# Antibody Fv variants against a glycoside hydrolase family 104 protein

The target, a glycoside hydrolase family 104 protein from Betaproteobacteria: MADTNVRAFLHVIRAGEGTADEDGYRRHFGGELFTDFSRHPNRAITKTLGDKQLTSTAAGAYQFLGRTWSECQAALNLPDFSPASQDLAAVFLIARRKGLEHAIAGRLEQAIAACANEWASLPGSPYGQPTKTLAQCHAVYKQHGGTYAPAASTLRRRSKQSRPTRQRWRRPRRPWNRTGFNSRRPTAAGLRERARPTLRCLATT

The starting Fv, numbered sequentially along each chain: VH: EVQLVESGGGLVQPGGSLRLSCAASGYTFSDYAINWVRQAPGKGLEWMGWIKADVGRIIYADSVKGRFTFSLDTSKSTAYLQMNSLRAEDTAVYYCARYLGKRALEYWGQGTLVTVSS VL: DIQMTQSPSSLSASVGDRVTITCKASQNVFYELAWYQQKPGKAPKALIYSADELNSGVPYRFSGSGSGTDFTLTISSLQPEDFATYYCQQTFSSTDTFGQGTKVEIK

Co-folded model of the target and the binder:
């Protein structure tokens, strides 16, 4: 099911961000926890790495900056900073990067590559140091029920339509596009600010 | 401290080849992409692309695709830019640079000059 | 590929003046825009990231604004050390294009 693969991919992102545990939805940049899910905490936290200081408002399972959260919240009409709202915002950011179709289809490595510009902790990101290898990302994906797209050789009989999956595409669009995604400014935060727990692995700044 | 040092620039004839080096120190080299940026005399900055060792990703700008190749030697903490079929318009100072997260290119070398002239 | 267009290409100003430089993207880059300062013979220095976030150690007279396709760098009170060329860069796409640059001359 498309939602199953997307959920598994969300766990891959959380693993990279150091937020895979039960407390991950309430984690600040730097690791401290907050308790109030009514809003993004929007707390600037400074950490020293070598001779540089890094300040970030990143918070939650996907390490949203306050500004990026505000964009997602406005675009999706999100009522709070609950785990459910955070998951929806993360999916919105995935869609913005053209990663959502890959995630739905079980093309994990293509989804990772598309989203590596959003979350610097993902393998292959130009902006940061990954916290998980690609093999570890596959393990997390499978652990959470992810499935893979069929190999090209198994698809050749189904032609370029990729399969006799008419009922699949008769769903008009990806579910997220139909559930009220607004194409306002959806990205800004997670990758821009370099979500931390991976910050301890980054060079100083 | 993070340092990037370019070398290998010099004078070369049109049609020639040259390999530039970017020696990195002060961080775990394989963990971060190396960006190449060039600047022709009196002109602006041109992003050329980046290479990252962790999964072997390479992205080239369209202007350099086909003639230029990025590579790494992680044992020497060094990135390479191989330039082939050089033309006069390739005359520039060549920088290597690195992000710190998705913010800006925070770390730059001092650049190495490549002059393509007959 | 996202094209970044700066204006003006150059300007002259006096110490104490307010200076404004603009940058336009050919596509929506949201807030993912950086500003750099470059002095002759030196590598660029990052001033601003995420459109309006001041980099560590950058004086408060520098500020950025804008989103989407239209961005502005402002120097509220030009100082002699601000004589330089300024570049914008989008960091949204995998091809991190720069603007053409704006040379600020102090008279």
């Amino acid at each position: 099911m498309a939602d199953t693969n997307v959920r598994a991919f969300l766990h891959v992102i959380r693993a990279g961000e150091g937020t895979a545990d039960e407390d991950g939805y309430r984690r600040h940049f730097g690791g401290e926890l907050f308790t109030d899910f009514s809003r993004h905490p929007n707390r600037a936290i400074t950490k020293t790495l070598g001779d540089k200081q890094l300040t970030s408002t990143a918070a939650g399972a996907y390490q949203f900056l306050g500004r990026t959260w505000s964009e997602c919240q406005a675009a999706l009409n999100l009522p709070d900073f609950s785990p459910a709202s955070q998951d929806l915002a993360a999916v919105f950011l995935i869609a913005r990067r053209k990663g959502l179709e890959h995630a739905i289809a079980g093309r994990l490595e293509q989804a990772i590559a598309a989203c590596a510009n959003e979350w610097a902790s993902l393998p292959g990101s130009p902006y940061g140091q990954p916290t998980k290898t690609l093999a570890q990302c596959h393990a997390v994906y499978k652990q959470h029920g992810g499935t893979y797209a069929p190999a090209a050789s198994t698809l050749r009989r189904r032609s370029k339509q990729s399969r006799p999956t008419r009922q699949r595409w008769r769903r008009p669009r990806r579910p997220w596009n139909r559930t009220g995604f607004n194409s306002r400014r959806p990205t800004a935060a997670g990758l821009r600010e370099r979500a931390r727990p991976t910050l301890r692995c980054l060079a100083t700044t | 401290e993070v340092q990037l040092v370019e070398s290998g620039g010099g004078l070369v004839q049109p049609g020639g080849s040259l390999r530039l080096s970017c020696a990195a120190s002060g961080y775990t080299f394989s963990d971060y992409a190396i960006n190449w940026v060039r600047q022709a005399p009196g002109k602006g900055l041109e992003w050329m692309g980046w290479i990252k060792a962790d999964v072997g990703r390479i992205i080239y700008a369209d202007s350099v695709k086909g003639r230029f190749t990025f590579s790494l030697d992680t044992s020497k903490s060094t990135a390479y830019l191989q330039m082939n079929s050089l033309r006069a318009e390739d005359t520039a100072v060549y920088y290597c640079a690195r992000y710190l997260g998705k913010r800006a290119l925070e770390y730059w070398g001092q650049g190495t000059l490549v002059t393509v002239s007959s | 590929d996202i094209q970044m267009t700066q204006s003006p290409s150059s300007l002259s100003a006096s110490v104490g003046d307010r200076v404004t430089i603009t940058c336009k993207a050919s596509q929506n880059v949201f807030y993912e825009l950086a500003w750099y300062q470059q002095k002759p013979g030196k590598a660029p220095k990052a001033l601003i990231y995420s459109a309006d976030e001041l980099n560590s150690g950058v004086p408060y007279r520098f500020s950025g604004s804008g989103s989407g396709t239209d961005f502005t760098l402002t120097i509220s009170s030009l100082q002699p050390e601000d004589f330089a060329t300024y570049y914008c860069q989008q960091t949204f796409s995998s091809t991190d294009t720069f603007g053409q640059g704006t040379k600020v001359e102090i008279k």

All structures and binding effects here are computed predictions, and none comes from an experiment.

## First changes in the VL and VH loops

What does VL F30Y/S94T do to the starting design?

Predicted affinity rises, and this mutant becomes the incumbent. In CDR-L1, VL Tyr30 keeps the phenylalanine's contact with target Arg96 and also reaches Arg196 and Pro197. In CDR-L3, VL Thr94 only grazes target Asn117, to which the serine was hydrogen-bonded, but VH Lys102 now meets that residue. Tyrosine's polar tip plausibly suits the arginine-rich surface, though neither mutation is tested alone.

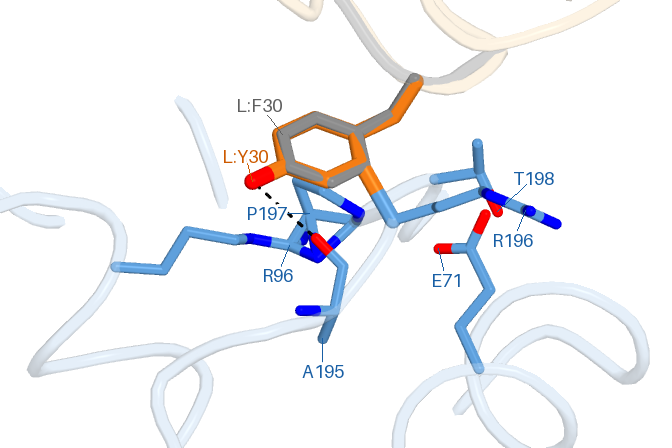
VL F30Y near target Arg96, Arg196 and Pro197, with the old side chain gray, the new one orange and target residues blue. Each close-up shows one of several predicted models, with close polar atoms joined by dashes; a bond that most other predictions lack is treated as absent in the text.

How does VH I58P, in CDR-H2, compare?

It ranks far worse. VH Ile58 rests against target Pro164, whereas the proline finds no lasting partner. Nearby, VH Val55 trades target Leu134 for Gly124, and VH Arg57 loses its hold on target Ala113. Proline restricts the backbone and lacks an amide hydrogen, so it may distort the loop that presents these neighbors.

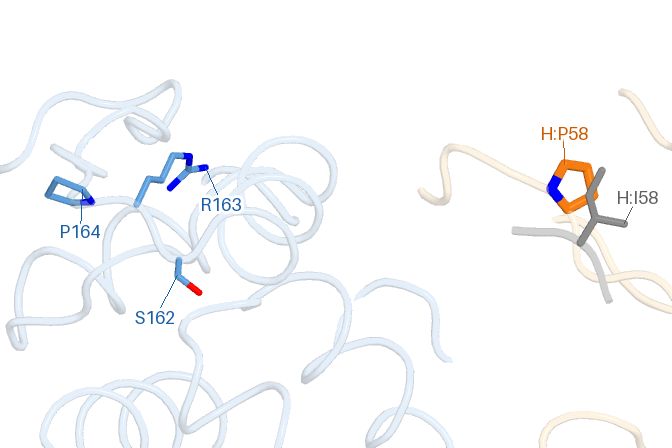
VH I58P beside target Ser162, Arg163 and Pro164.

What happens with VH A33Y/G101I?

Predicted affinity falls steeply. In the incumbent, VH Ala33 of CDR-H1 lies against target Pro126, and VH Gly101 of CDR-H3 makes a backbone-to-backbone hydrogen bond with target Tyr127. The mutant cannot be placed reliably on the target, so its contacts are unknown. The tyrosine may crowd the site, or the β-branched isoleucine may strain the loop, but the two cannot be separated.

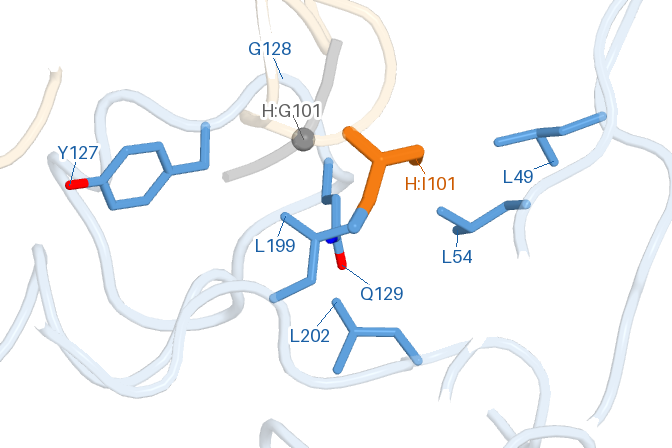
VH G101I with target Leu49, Leu54, Tyr127, Gly128 and Gln129.

## Along CDR-H2

What is the effect of VH W50D?

The ranking is about the same, and the incumbent stays. The ring of VH Trp50 lies against target Pro126, which the short aspartate scarcely reaches. VH Arg57 moves onto Pro126, giving up target Ala113 and its packing against Gly124. That rearrangement may compensate for the missing ring.

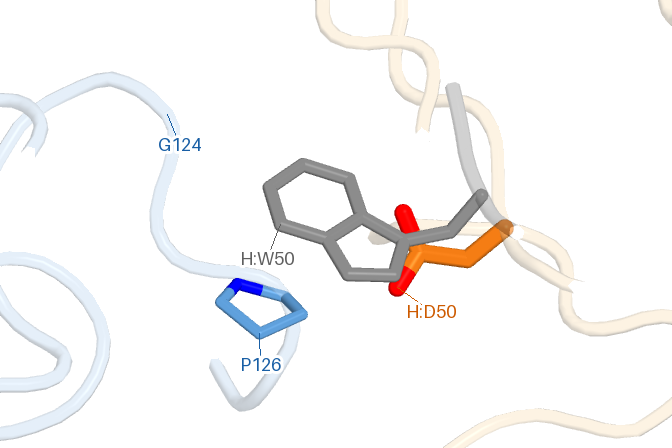
VH W50D next to target Gly124 and Pro126.

And VH I59V?

Predicted affinity is essentially unchanged, so the mutation is not kept. Neither isoleucine nor valine has a steady contact with the target here. The Fv settles a little differently, bringing VH Val55 against target Pro123, but removing a methyl group outside the interface seems to matter little.

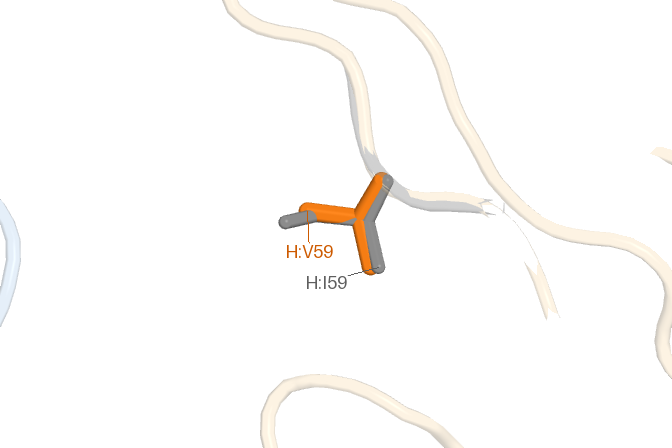
VH I59V, with no target residue near enough to be drawn.

How does VH D54L fare?

This mutant ranks worse. VH Asp54 hydrogen-bonds to the backbone of target Gly124, which a leucine side chain cannot do, and the leucine gains nothing in exchange. Contacts from VH Lys102 and VL Phe92 to target Asn117 also disappear. The aspartate probably helps hold the Fv in register on the target loop.

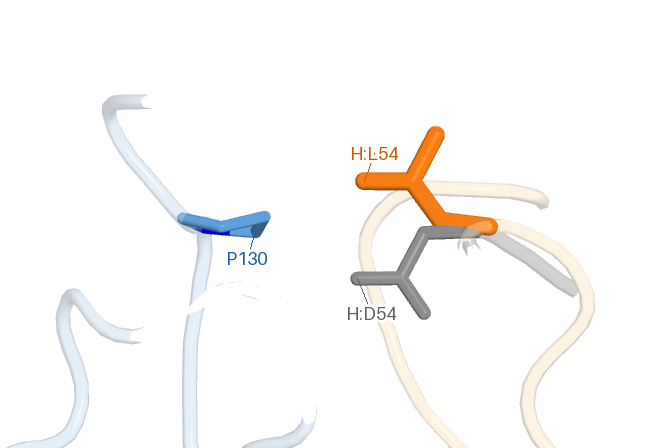
VH D54L near target Pro130.

## Within CDR-H3

What comes of VH L100F?

Predicted affinity goes up, making this the new incumbent. VH Leu100 touches target Lys52, and the phenylalanine keeps that contact while extending to target Leu49. A broad ring can cover both a leucine and the aliphatic stem of a lysine, which likely outweighs the loss of contact between VH Lys102 and target Asn117.

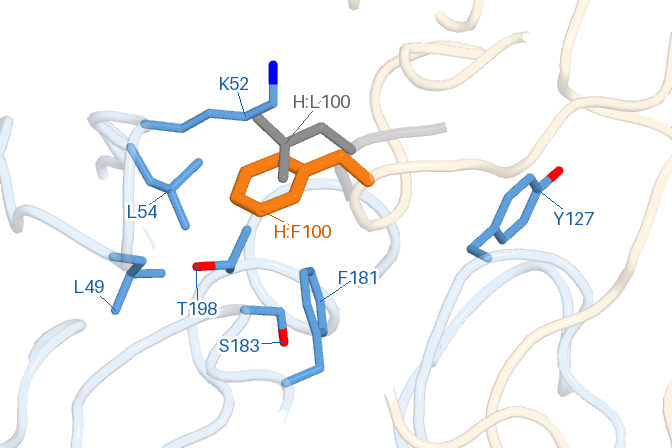
VH L100F among target Leu49, Lys52, Leu54 and Tyr127.

Where does VH Y99I/R103G rank?

Far below the incumbent. VH Ile99 still meets target Tyr127, as the tyrosine did, but VH Gly103 loses the arginine's hydrogen bond to the backbone of target Gln53, and the Fv adopts a different binding orientation. Losing an aromatic ring, losing that bond and loosening the loop with glycine could each contribute.

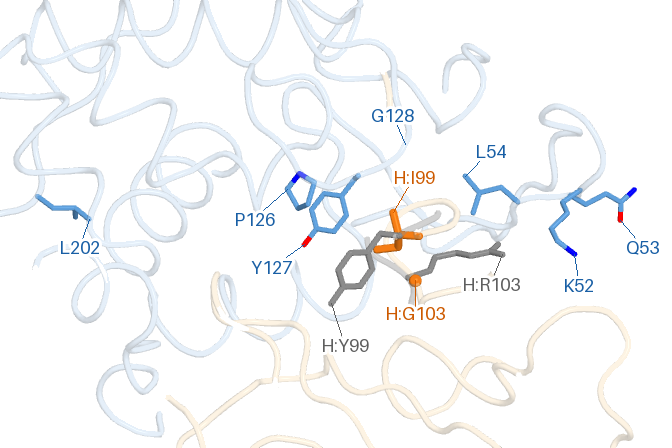
VH Y99I/R103G with target Lys52, Gln53, Leu54 and Tyr127.

## Across the loops of both chains

What does VH I59L with VL Y30T bring?

A drop in predicted affinity. VH Leu59, like the isoleucine, stays clear of the target. VL Thr30 gives up the tyrosine's contact with target Arg96 and touches Leu191, while VL Phe92 picks up Arg96. Since VH position 59 makes no steady contact in any form tried, the lost ring at VL position 30 is the likelier cause.

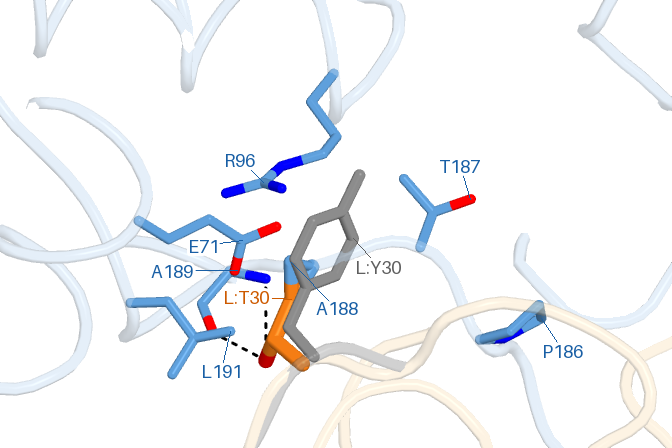
VL Y30T near target Glu71, Arg96 and Leu191.

How does the design respond to VH V55S?

It ranks worse. VH Val55 sits against target Leu134, whereas the serine only brushes target Gly124. A small polar side chain appears to be a poor replacement for valine's methyl groups on this hydrophobic patch.

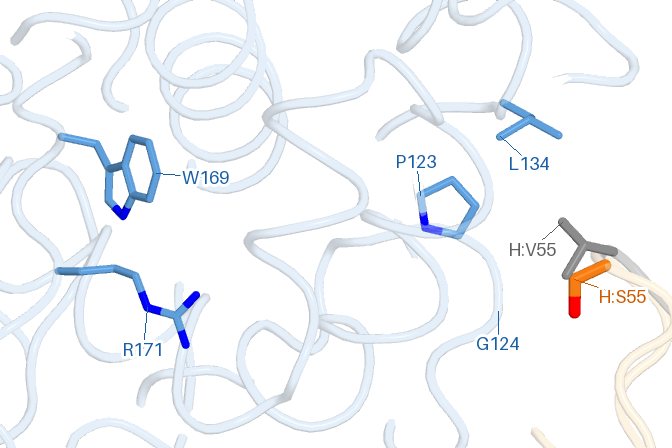
VH V55S with target Pro123, Gly124, Leu134 and Trp169.

What follows from VH D31N/G101F?

The mutant ranks better and takes over as incumbent. VH Asn31 stays against target Gln129 but loses the aspartate's hydrogen bond. VH Phe101 preserves the backbone bond with target Tyr127 and adds contact with target Leu49, while VH Tyr32 moves from target Gln129 to Tyr127. Extra hydrophobic cover on Leu49 is a plausible explanation, though the pairing leaves the credit open. Either way, the earlier result with isoleucine does not mean that VH position 101 requires glycine.

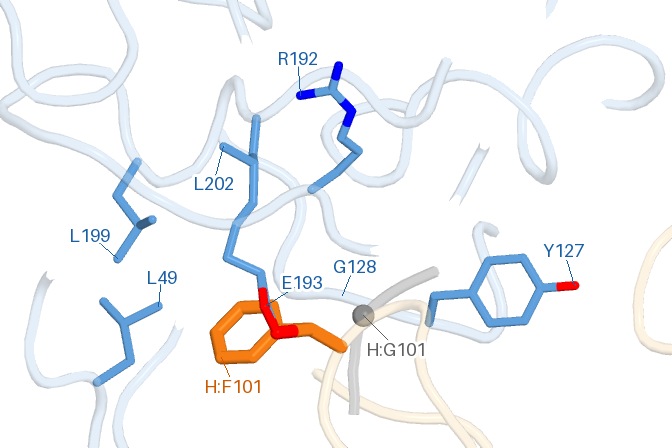
VH G101F beside target Leu49, Tyr127 and Gly128.

How does VH V55W with VL Y49E perform?

Predicted affinity falls. VH Val55 now lies between target Leu134 and Trp169. The tryptophan keeps Leu134 and spreads over Ile112, Ala113, Pro123 and Gly124, but loses Trp169. Elsewhere, VH Lys102 leaves target Tyr127 and VH Tyr107 leaves target Lys52. VL framework position 49 has no steady target contact before or after. The bulky ring may displace the Fv, or the new glutamate may act indirectly.

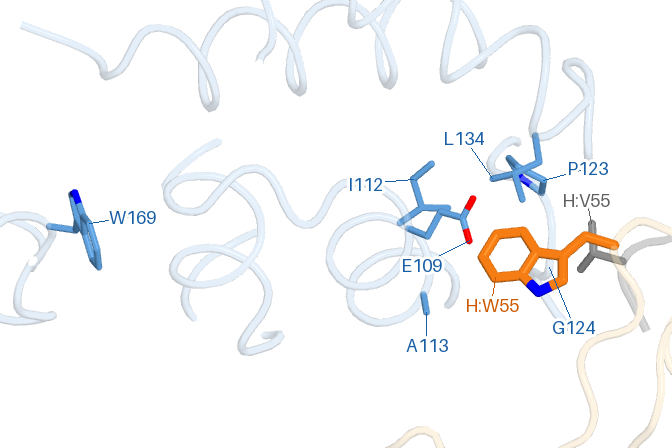
VH V55W among target Ile112, Ala113, Pro123, Gly124, Leu134 and Trp169.

What about VH V55L with VL F92Q?

It ranks below the incumbent. VH Leu55 touches target Pro123, Gly124 and Leu134, but not Trp169. VL Gln92 retains the backbone hydrogen bond to target Arg97, yet loses the phenylalanine's packing there and its backbone bond to target Asn117. VL Ser93 also releases Asn117, and VH Lys52 loses its bond to target Gly128. Either mutation could be responsible.

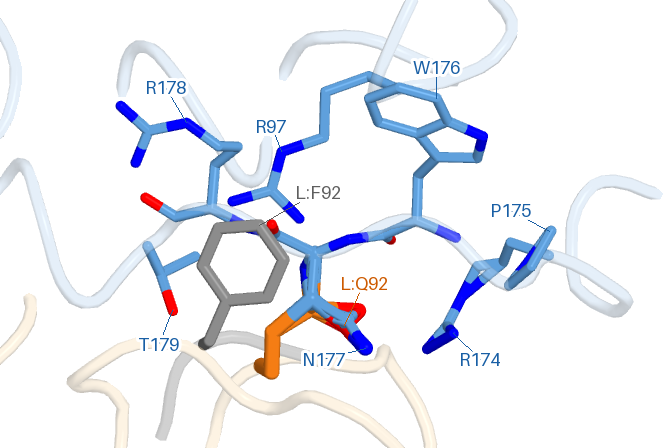
VL F92Q near target Arg97, Arg174, Pro175 and Trp176.

What does VH A33M with VL E32N change?

Predicted affinity holds about level, and the incumbent is retained. VH Met33 rests against target Pro126 as the alanine did, so a larger, flexible side chain can fit there. VL Asn32 only skims target Arg97, losing the glutamate's salt bridge, and VH Tyr32 slips off target Tyr127. The contacts do not reveal whether these losses are minor or offset by the methionine.

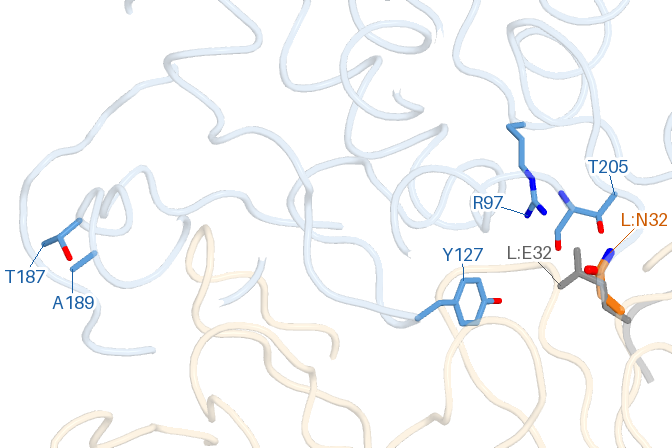
VL E32N near target Arg97 and Tyr127.

## The whole interface

The best design carries VH D31N/L100F/G101F and VL F30Y/S94T. It ranks far better than the start, and its interface is modelled with confidence.

Its sequence: VH: EVQLVESGGGLVQPGGSLRLSCAASGYTFSNYAINWVRQAPGKGLEWMGWIKADVGRIIYADSVKGRFTFSLDTSKSTAYLQMNSLRAEDTAVYYCARYFFKRALEYWGQGTLVTVSS VL: DIQMTQSPSSLSASVGDRVTITCKASQNVYYELAWYQQKPGKAPKALIYSADELNSGVPYRFSGSGSGTDFTLTISSLQPEDFATYYCQQTFSTTDTFGQGTKVEIK

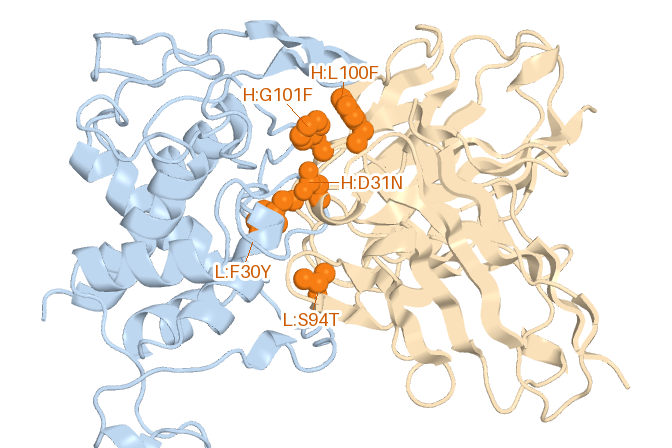
The final complex, with the target pale blue, the Fv pale orange and the side chains that differ from the start as orange spheres.

The predictions favor a binder that grips the target loop from Gly124 to Gln129, largely through that loop's backbone. VH Lys52, Asp54 and Arg57 supply polar side chains for this, and leucine at VH position 54 is disfavored. VH Tyr99 lies against target Tyr127, to which the backbones of VH Phe101 and VL Thr91 form hydrogen bonds. VH positions 33 and 50, beside target Pro126, allow some variation.

Toward target Leu49 and Lys52, the models favor aromatic side chains in CDR-H3, most clearly phenylalanine at VH position 100. At target Leu134 and Trp169, the compact, hydrophobic VH Val55 outranks serine, and both larger replacements rank worse in their paired mutants. The better designs also keep rings at VL positions 30 and 92, against target Arg96 and Arg97. VL Glu32 and Asp52 form salt bridges with target Arg97 and Arg67, although the former may be dispensable.

The predictions argue against proline at VH position 58 and against the pairs VH A33Y/G101I and VH Y99I/R103G. They favor added contact that preserves the existing backbone hydrogen bonds and the orientation of the Fv.